The target was 40S ribosomal protein S25 from Lotharella, possibly a single domain of it.

Target sequence: MVSKKSTRKITNLNTTFSKKISNLSPMIKNDILKEIKLKKVFTSLSISCLLNIKHSIILHIIEKLMFEKHLILIQYSTKEKFYILINPDII

Starting nanobody, numbered sequentially along the chain: QVQLVESGGGLVQPGGSLRLSCAASRSISSNDVMGWYRQAPGKERESVASHNGNGNINYADSVKGRFTISRDNAKNTVYLQMNSLKPEDTAVYYCTTFSPRRLTVSWGQGTQVTVSS

Predicted complex (target, then binder):
């Protein structure tokens, strides 16, 4: 059953965080995309730990890739999400 | 990497039934996810049904009550029973396995299902 109270309040902190991600170094963004392209199957935490990059930044990039249909999600359990790269044209 | 072979696709009238089978080339861990995805022309691949290694079964909302996934670990085979088929079910159906331990995914070649009057 889907929870009805999953709506998150948008705050100034979320706006500031989005701005930080928008200003993310092209080099760091490119490193994340290269690692995703190499692994093809991964968890958000595995990329974060491997590159020593804040987990929230990895999640944002994953969200964009999911919206653009480059990834599919396998929800293995309530806590375990696995992503599969199906369209490698992610620049 | 495991090889997957789908079978059982074909042409069927609306309201009809088909049973898809997918045999793996080697033993599949009981912890692995086995599932079915489909892709209609001009559309993105989408999840249809999955049988997770922890025993959970998931269905897309559009197929709930009509499709049934089952799994025979002794035969390394997953099945998709498709009943009350509709034209919108027309797609190439892909079998997949996912190993959470190895972080590996395998796809079959796909089998065409066409539902047309």
């Amino acid at each position: 059953m889907v929870s009805k109270k999953s709506t998150r309040k948008i705050t100034n902190l979320n706006t500031t965080f989005s701005k930080k991600i928008s200003n993310l170094s092209p080099m760091i963004k490119n490193d994340i995309l290269k690692e995703i392209k190499l692994k093809k199957v991964f968890t958000s935490l595995s990329i974060s730990c491997l590159l020593n990059i804040k987990h929230s930044i990895i999640l944002h990039i994953i969200e964009k890739l999911m919206f653009e249909k480059h990834l599919i999600l396998i929800q293995y359990s309530t806590k375990e999400k696995f992503y599969i790269l199906i369209n490698p044209d992610i620049i | 990497q495991v090889q997957l072979v789908e079978s059982g696709g074909g042409l069927v009238q609306p309201g009809g039934s088909l049973r898809l089978s997918c045999a793996a080339s080697r033993s599949i861990s009981s912890n692995d996810v086995m599932g079915w995805y489909r892709q209609a022309p001009g559309k993105e691949r989408e999840s249809v049904a999955s049988h997770n290694g922890n025993g959970n079964i998931n269905y897309a909302d559009s197929v709930k009550g009509r499709f049934t996934i089952s799994r025979d670990n002794a035969k390394n085979t997953v099945y998709l029973q498709m009943n009350s088929l509709k034209p919108e079910d027309t797609a190439v159906y892909y079998c997949t396995t996912f190993s959470p331990r190895r972080l590996t995914v395998s796809w079959g070649q796909g089998t065409q299902v066409t539902v047309s009057s």

All structures and binding outcomes here were predictions, with no experimental measurement behind them.

The first round put lysine in place of the binder's Asn31, a CDR1 residue whose backbone hydrogen-bonded to the target's Tyr76. After this mutation, predicted affinity was about the same. Lys31 kept the bond, which probably depended little on the side chain. The starting sequence remained the working design.

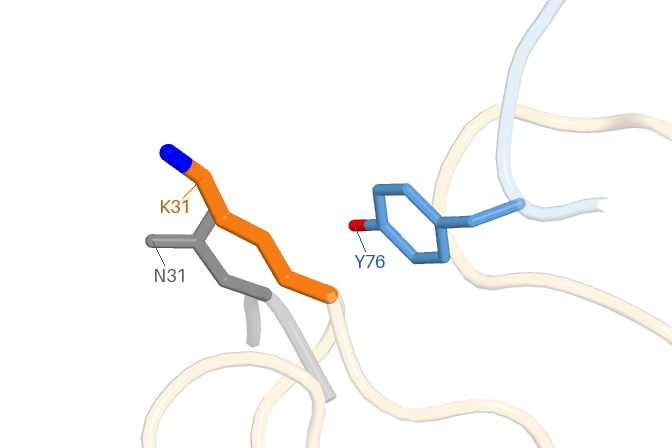
Lysine in place of Asn31 near Tyr76, with the old side chain gray, the new one orange and the target blue. Here and below, any dashes link polar atoms that lie close in one sampled model; the discussion ignores those that don't recur across predictions.

Round two put aspartate in place of Phe98 in CDR3, whose ring lay against the target's Val41, Ile74 and Phe82. The change seemed to hurt predicted binding and was dropped. The variant could not be placed reliably on the target, plausibly because a short, charged group was a poor partner for that hydrophobic patch.

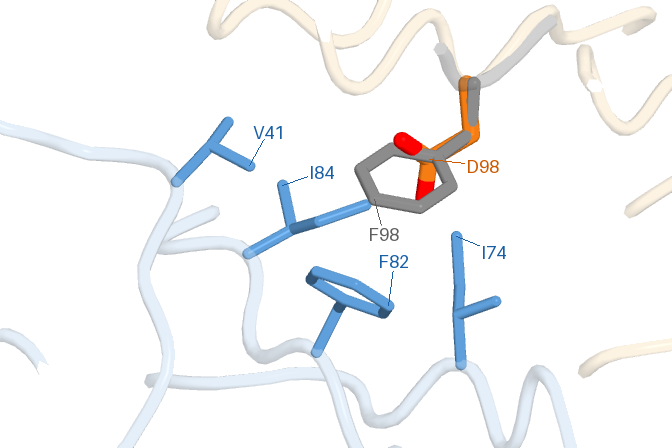
Aspartate in place of Phe98, overlaid on the earlier pose beside the target's Val41, Ile74, Phe82 and Ile84.

Round three tried threonine in place of Asn31, the backbone partner of the target's Tyr76. According to the prediction, this variant bound about as well as the working design, which stayed unchanged. The hydrogen bond survived, again suggesting that the main chain did the work.

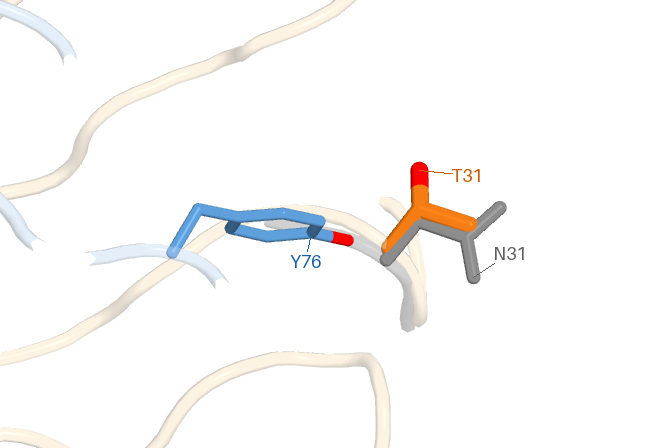
Threonine in place of Asn31 near the target's Tyr76.

Round four combined aspartate in place of Asn31, beside the target's Tyr76, with serine in place of Arg101, a CDR3 residue with no lasting target contact. Given both, the binder was expected to bind much as before, and neither was kept. Asp31 retained the backbone bond and Ser101 made no consistent contact. Position 31 thus appeared to tolerate either charge.

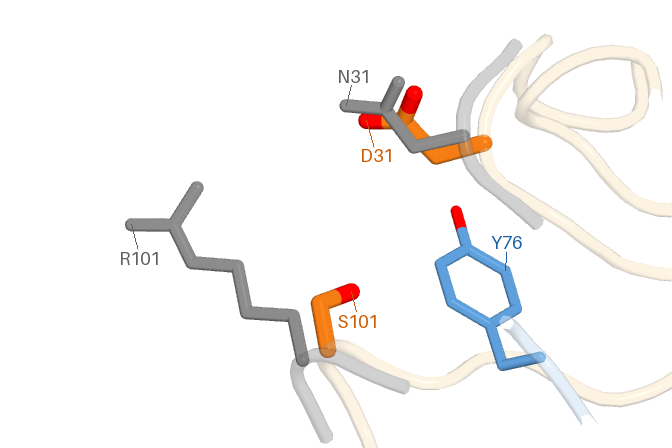
Aspartate in place of Asn31 and serine in place of Arg101, with the target's Tyr76.

Round five paired methionine in place of Gly53, which grazed the target's Tyr76 from CDR2, with aspartate in place of Phe98, the ring on the hydrophobic patch. This binder underperformed the working design in the prediction and was set aside. Its position on the target was uncertain. Asp98 alone had behaved similarly, so little could be learned about Met53.

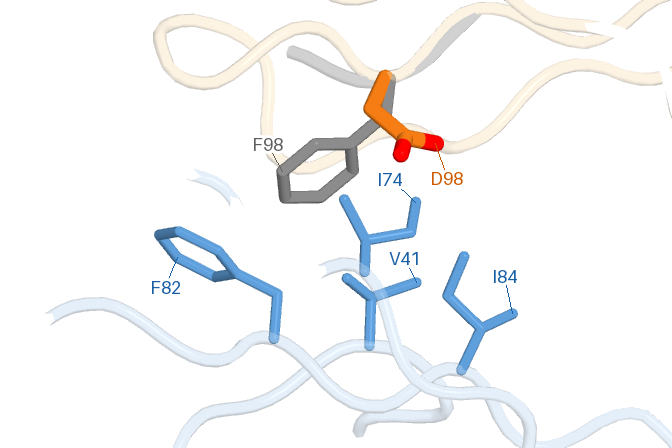
Aspartate in place of Phe98, overlaid on the earlier pose with the target's Val41, Ile74, Phe82 and Ile84.

Round six put leucine in place of Asn56 in CDR2 and methionine in place of Leu103 in CDR3. Asn56 had no regular contact, while Leu103 rested on the target's Phe82. Expected binding was stronger, and this variant became the working design. Leu56 brushed the target's Tyr76 and Ser77, and Met103 kept Phe82 while reaching Val41 and Phe42 in a target loop. Methionine's longer, flexible chain may have covered more hydrophobic surface, though the pairing left the credit unresolved.

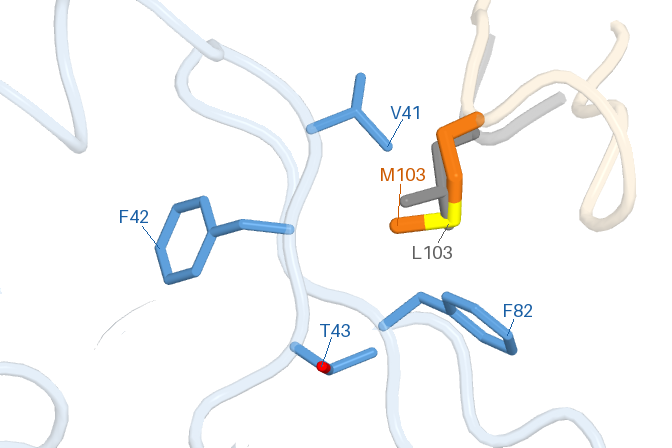
Methionine in place of Leu103 among the target's Val41, Phe42, Thr43 and Phe82.

Round seven put phenylalanine in place of Val105, a CDR3 residue touching the target's Val41 and Ile84. After this mutation, computed affinity was higher, and Phe105 joined the working design. The ring gave up Val41 but lay across Ile72, Ile74 and Ile84 on the target's strands. A broad, nonpolar face probably covered these isoleucines more fully than valine could.

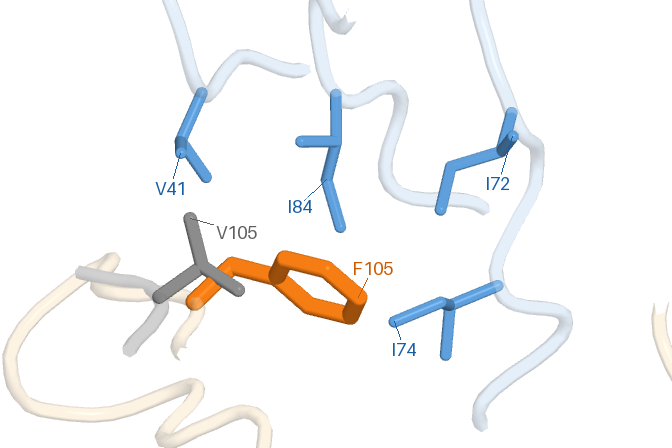
Phenylalanine in place of Val105 beside the target's Val41, Ile72, Ile74 and Ile84.

Round eight tried tyrosine in place of Phe98, which still sat against the target's Val41, Ile74 and Phe82. The change seemed to hurt predicted binding badly and was not retained. No dependable arrangement of the complex emerged. Since tyrosine adds only a hydroxyl, the site may have lacked room or a polar partner for it, consistent with the result for aspartate.

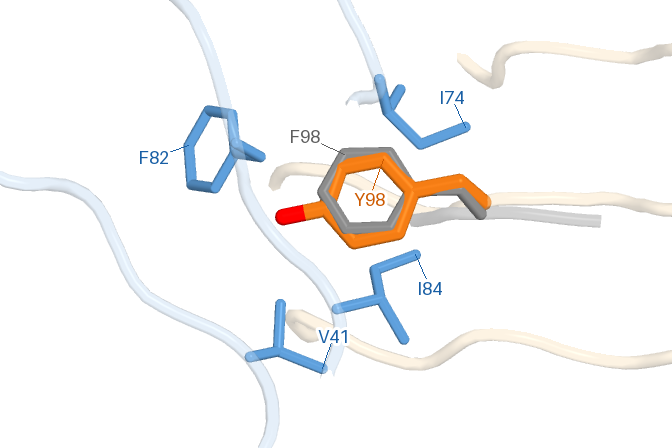
Tyrosine in place of Phe98 with the target's Val41, Ile74, Phe82 and Ile84.

Round nine put glycine in place of Leu56, leucine in place of Met103 and valine in place of Phe105. On the target, Leu56 by then skimmed Gln75, Met103 met Val41, Phe42 and Phe82, and Phe105 covered the isoleucines. According to the prediction, the variant bound far worse than the working design, and it was discarded. Its placement was unreliable. Restoring both original CDR3 residues presumably gave up hydrophobic coverage, but the effect of Gly56 could not be separated out.

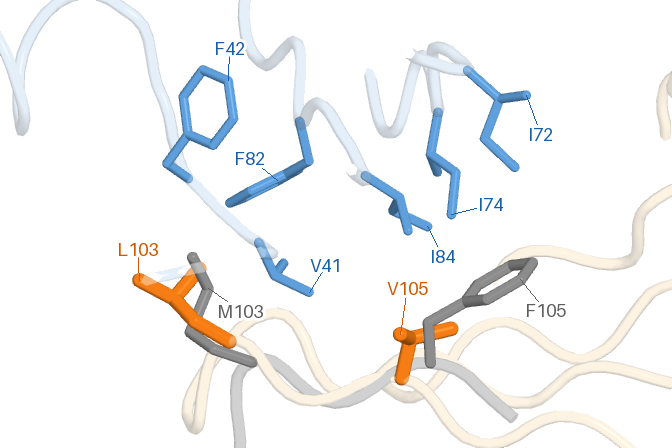
Valine in place of Phe105 and leucine in place of Met103, with the target's Val41, Phe42, Ile72, Ile74, Phe82 and Ile84.

Round ten put proline in place of Met103, which spanned the target's Val41, Phe42 and Phe82. Given proline, the binder was predicted to bind much more weakly, so methionine stayed. Pro103 still touched Val41 and Phe82 but missed Phe42. Hydrogen bonds that the working design made from CDR2 also disappeared: Asn52 to the target's Gln75 backbone, and Asn54 to its Tyr76 backbone. The short, rigid residue may have both reduced the reach of CDR3 and shifted how the binder sat.

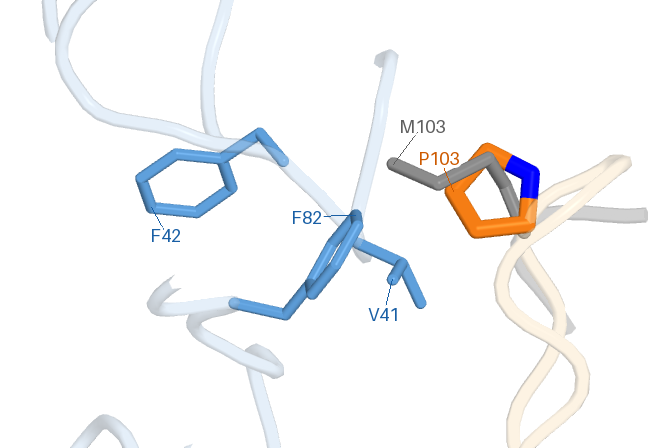
Proline in place of Met103 near the target's Val41, Phe42 and Phe82.

Round eleven combined proline in place of Val33 in CDR1 with tyrosine in place of Asn52 in CDR2. Val33 leaned on the target's Ile74 and Tyr76, and Asn52 hydrogen-bonded to the backbone of Gln75 and Tyr76. In the prediction, this binder fell far short of the working design, and neither mutation was kept. The complex had no well-defined geometry. A bulky ring was unlikely to reproduce asparagine's compact bonding, and proline may have distorted the backbone, so either could have been responsible.

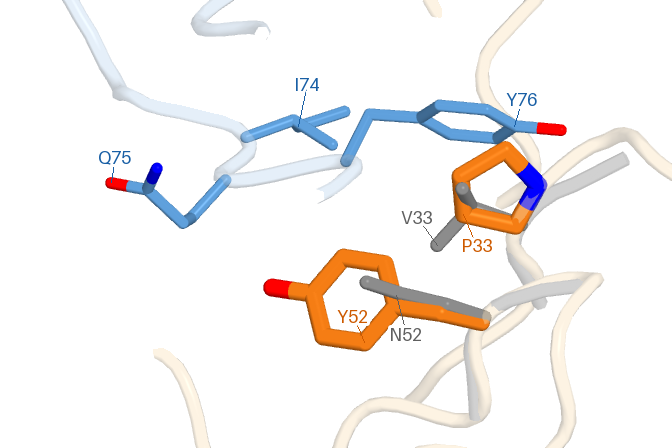
Tyrosine in place of Asn52 and proline in place of Val33, overlaid on the earlier pose with the target's Ile74, Gln75 and Tyr76.

Round twelve put aspartate in place of Asn52, which bonded to the target's backbone, and leucine in place of both Phe98 and Phe105, the rings covering its hydrophobic surface. Expected binding was far weaker, and the working design stood. The variant could not be positioned with confidence. Aspartate lacks asparagine's side-chain hydrogen-bond donor, and leucine offers less surface than phenylalanine, but no single mutation could be blamed.

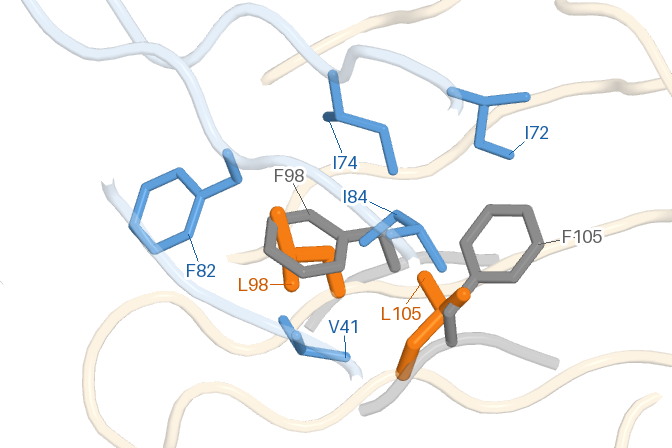
Leucine in place of Phe98 and Phe105, with the target's Val41, Ile72, Ile74, Phe82 and Ile84.

Round thirteen paired isoleucine in place of Val33, which touched the target's Ile74 and Tyr76, with leucine in place of Phe105, which lay over Ile72, Ile74 and Ile84. After these mutations, predicted affinity was much lower, and both were dropped. Ile33 retained only Tyr76, and Leu105 only Ile84. The binder's Phe98 picked up Ile84, but its Asn52 and Asn54 lost their bonds to the Gln75 and Tyr76 backbone, respectively. Hydrophobicity alone seemed insufficient, although the smaller residue at 105 and the larger one at 33 could each have disturbed the fit.

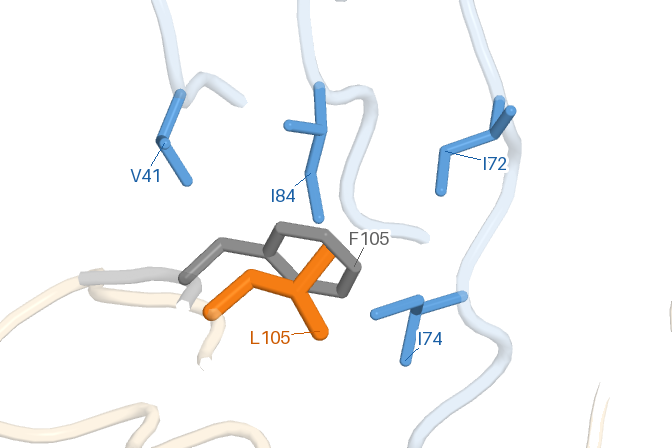
Leucine in place of Phe105 beside the target's Val41, Ile72, Ile74 and Ile84.

Round fourteen tried valine in place of Phe98, the ring against the target's Val41, Ile74 and Phe82. The change seemed to weaken modelled binding sharply and was not adopted. No trustworthy complex resulted. Valine was nonpolar but probably too small; together with aspartate and tyrosine, it suggested that this site needed both bulk and a wholly nonpolar side chain.

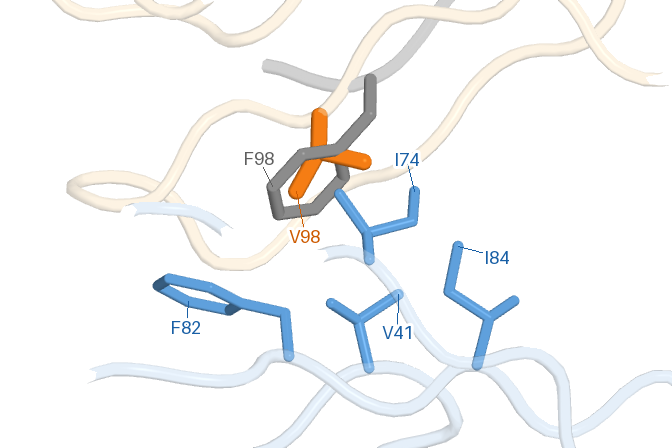
Valine in place of Phe98 with the target's Val41, Ile74, Phe82 and Ile84.

Round fifteen put serine in place of Asn31, valine in place of Phe98 and tyrosine in place of Phe105. The old residues supplied the backbone bond to the target's Tyr76 and the aromatic cover over its hydrophobic surface. According to the prediction, this variant bound far less well than the working design, which was retained. Its orientation remained uncertain. Val98 alone could account for that, leaving Ser31 and Tyr105 unjudged.

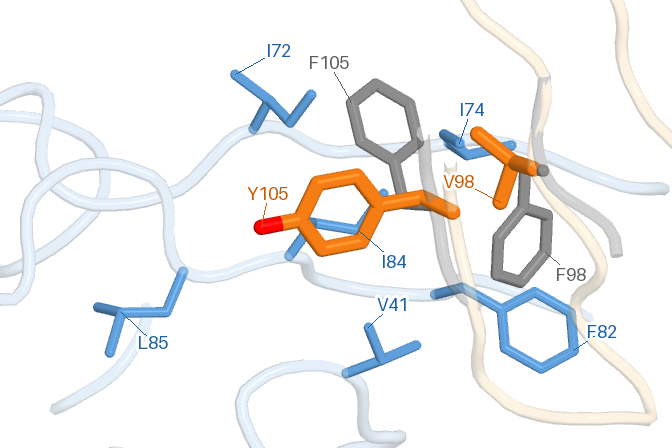
Tyrosine in place of Phe105 and valine in place of Phe98, overlaid on the earlier pose with the target's Val41, Ile72, Ile74, Phe82, Ile84 and Leu85.

Round sixteen put valine in place of Ile28, lysine in place of Asn31 and isoleucine in place of Leu56. Ile28 in CDR1 had no persistent contact, Asn31 bonded through its backbone to the target's Tyr76, and Leu56 skimmed Gln75. Given these mutations, the binder was expected to bind better, and all were carried forward. Val28 still made no lasting contact, Lys31 kept the bond, and Ile56 brushed the target's Tyr76 and Ser77, while the binder's Val33 lost Ile74. These contacts did not explain the gain, and Lys31 alone had made little difference earlier.

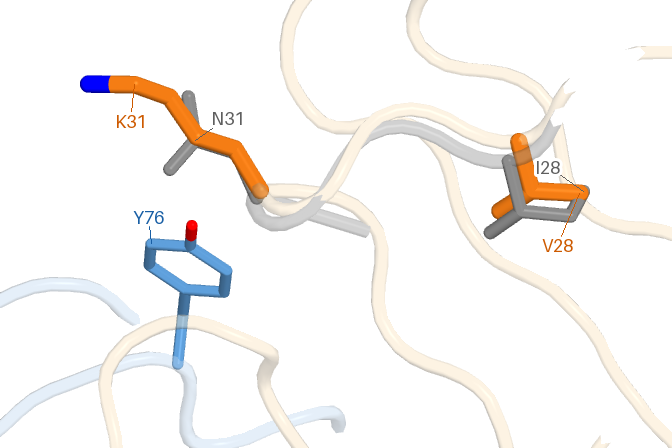
Lysine in place of Asn31 and valine in place of Ile28, with the target's Tyr76.

That variant was the best overall. It differed from the start by Val28, Lys31, Ile56, Met103 and Phe105, and was predicted to bind far better, though confidence in its modelled interface was only moderate.

Final sequence: QVQLVESGGGLVQPGGSLRLSCAASRSVSSKDVMGWYRQAPGKERESVASHNGNGIINYADSVKGRFTISRDNAKNTVYLQMNSLKPEDTAVYYCTTFSPRRMTFSWGQGTQVTVSS

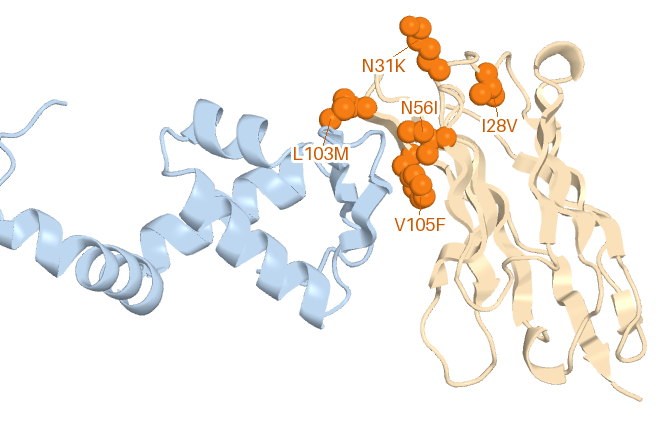
The whole final complex, with the target pale blue, the binder pale orange and side chains that differ from the start as orange spheres.

The predictions favored a binder that covered the target's hydrophobic strands and the Val41 loop with large, nonpolar CDR3 side chains. Position 98 called for phenylalanine against the target's Val41, Ile74 and Phe82. Phenylalanine at 105, across Ile72, Ile74 and Ile84, was the only mutation to improve predicted binding on its own. Position 103 appeared to suit a long, flexible hydrophobic residue, with methionine reaching Phe42 as well as Val41 and Phe82.

Around that core, the best-ranked model had the binder's Asn52 and Asn54 hydrogen-bonding to the target's backbone at Gln75 and Tyr76, which argued for keeping small amides there. The binder's Val33 and Pro100 rested on Tyr76, with Pro100 also meeting Phe82. From the framework, Tyr37 and Trp107 lay against the target's Ile72, and Glu44 against its Lys69. Of these supporting residues, only Val33 and Asn52 were varied, and never alone. Binder position 31 worked through its backbone and accepted varied polar side chains.

The predictions argued against charge, a hydroxyl or a small side chain at 98, and against proline at 103. They also discouraged shrinking Phe105 or replacing Val33 or Asn52, though that evidence came only from combined mutations.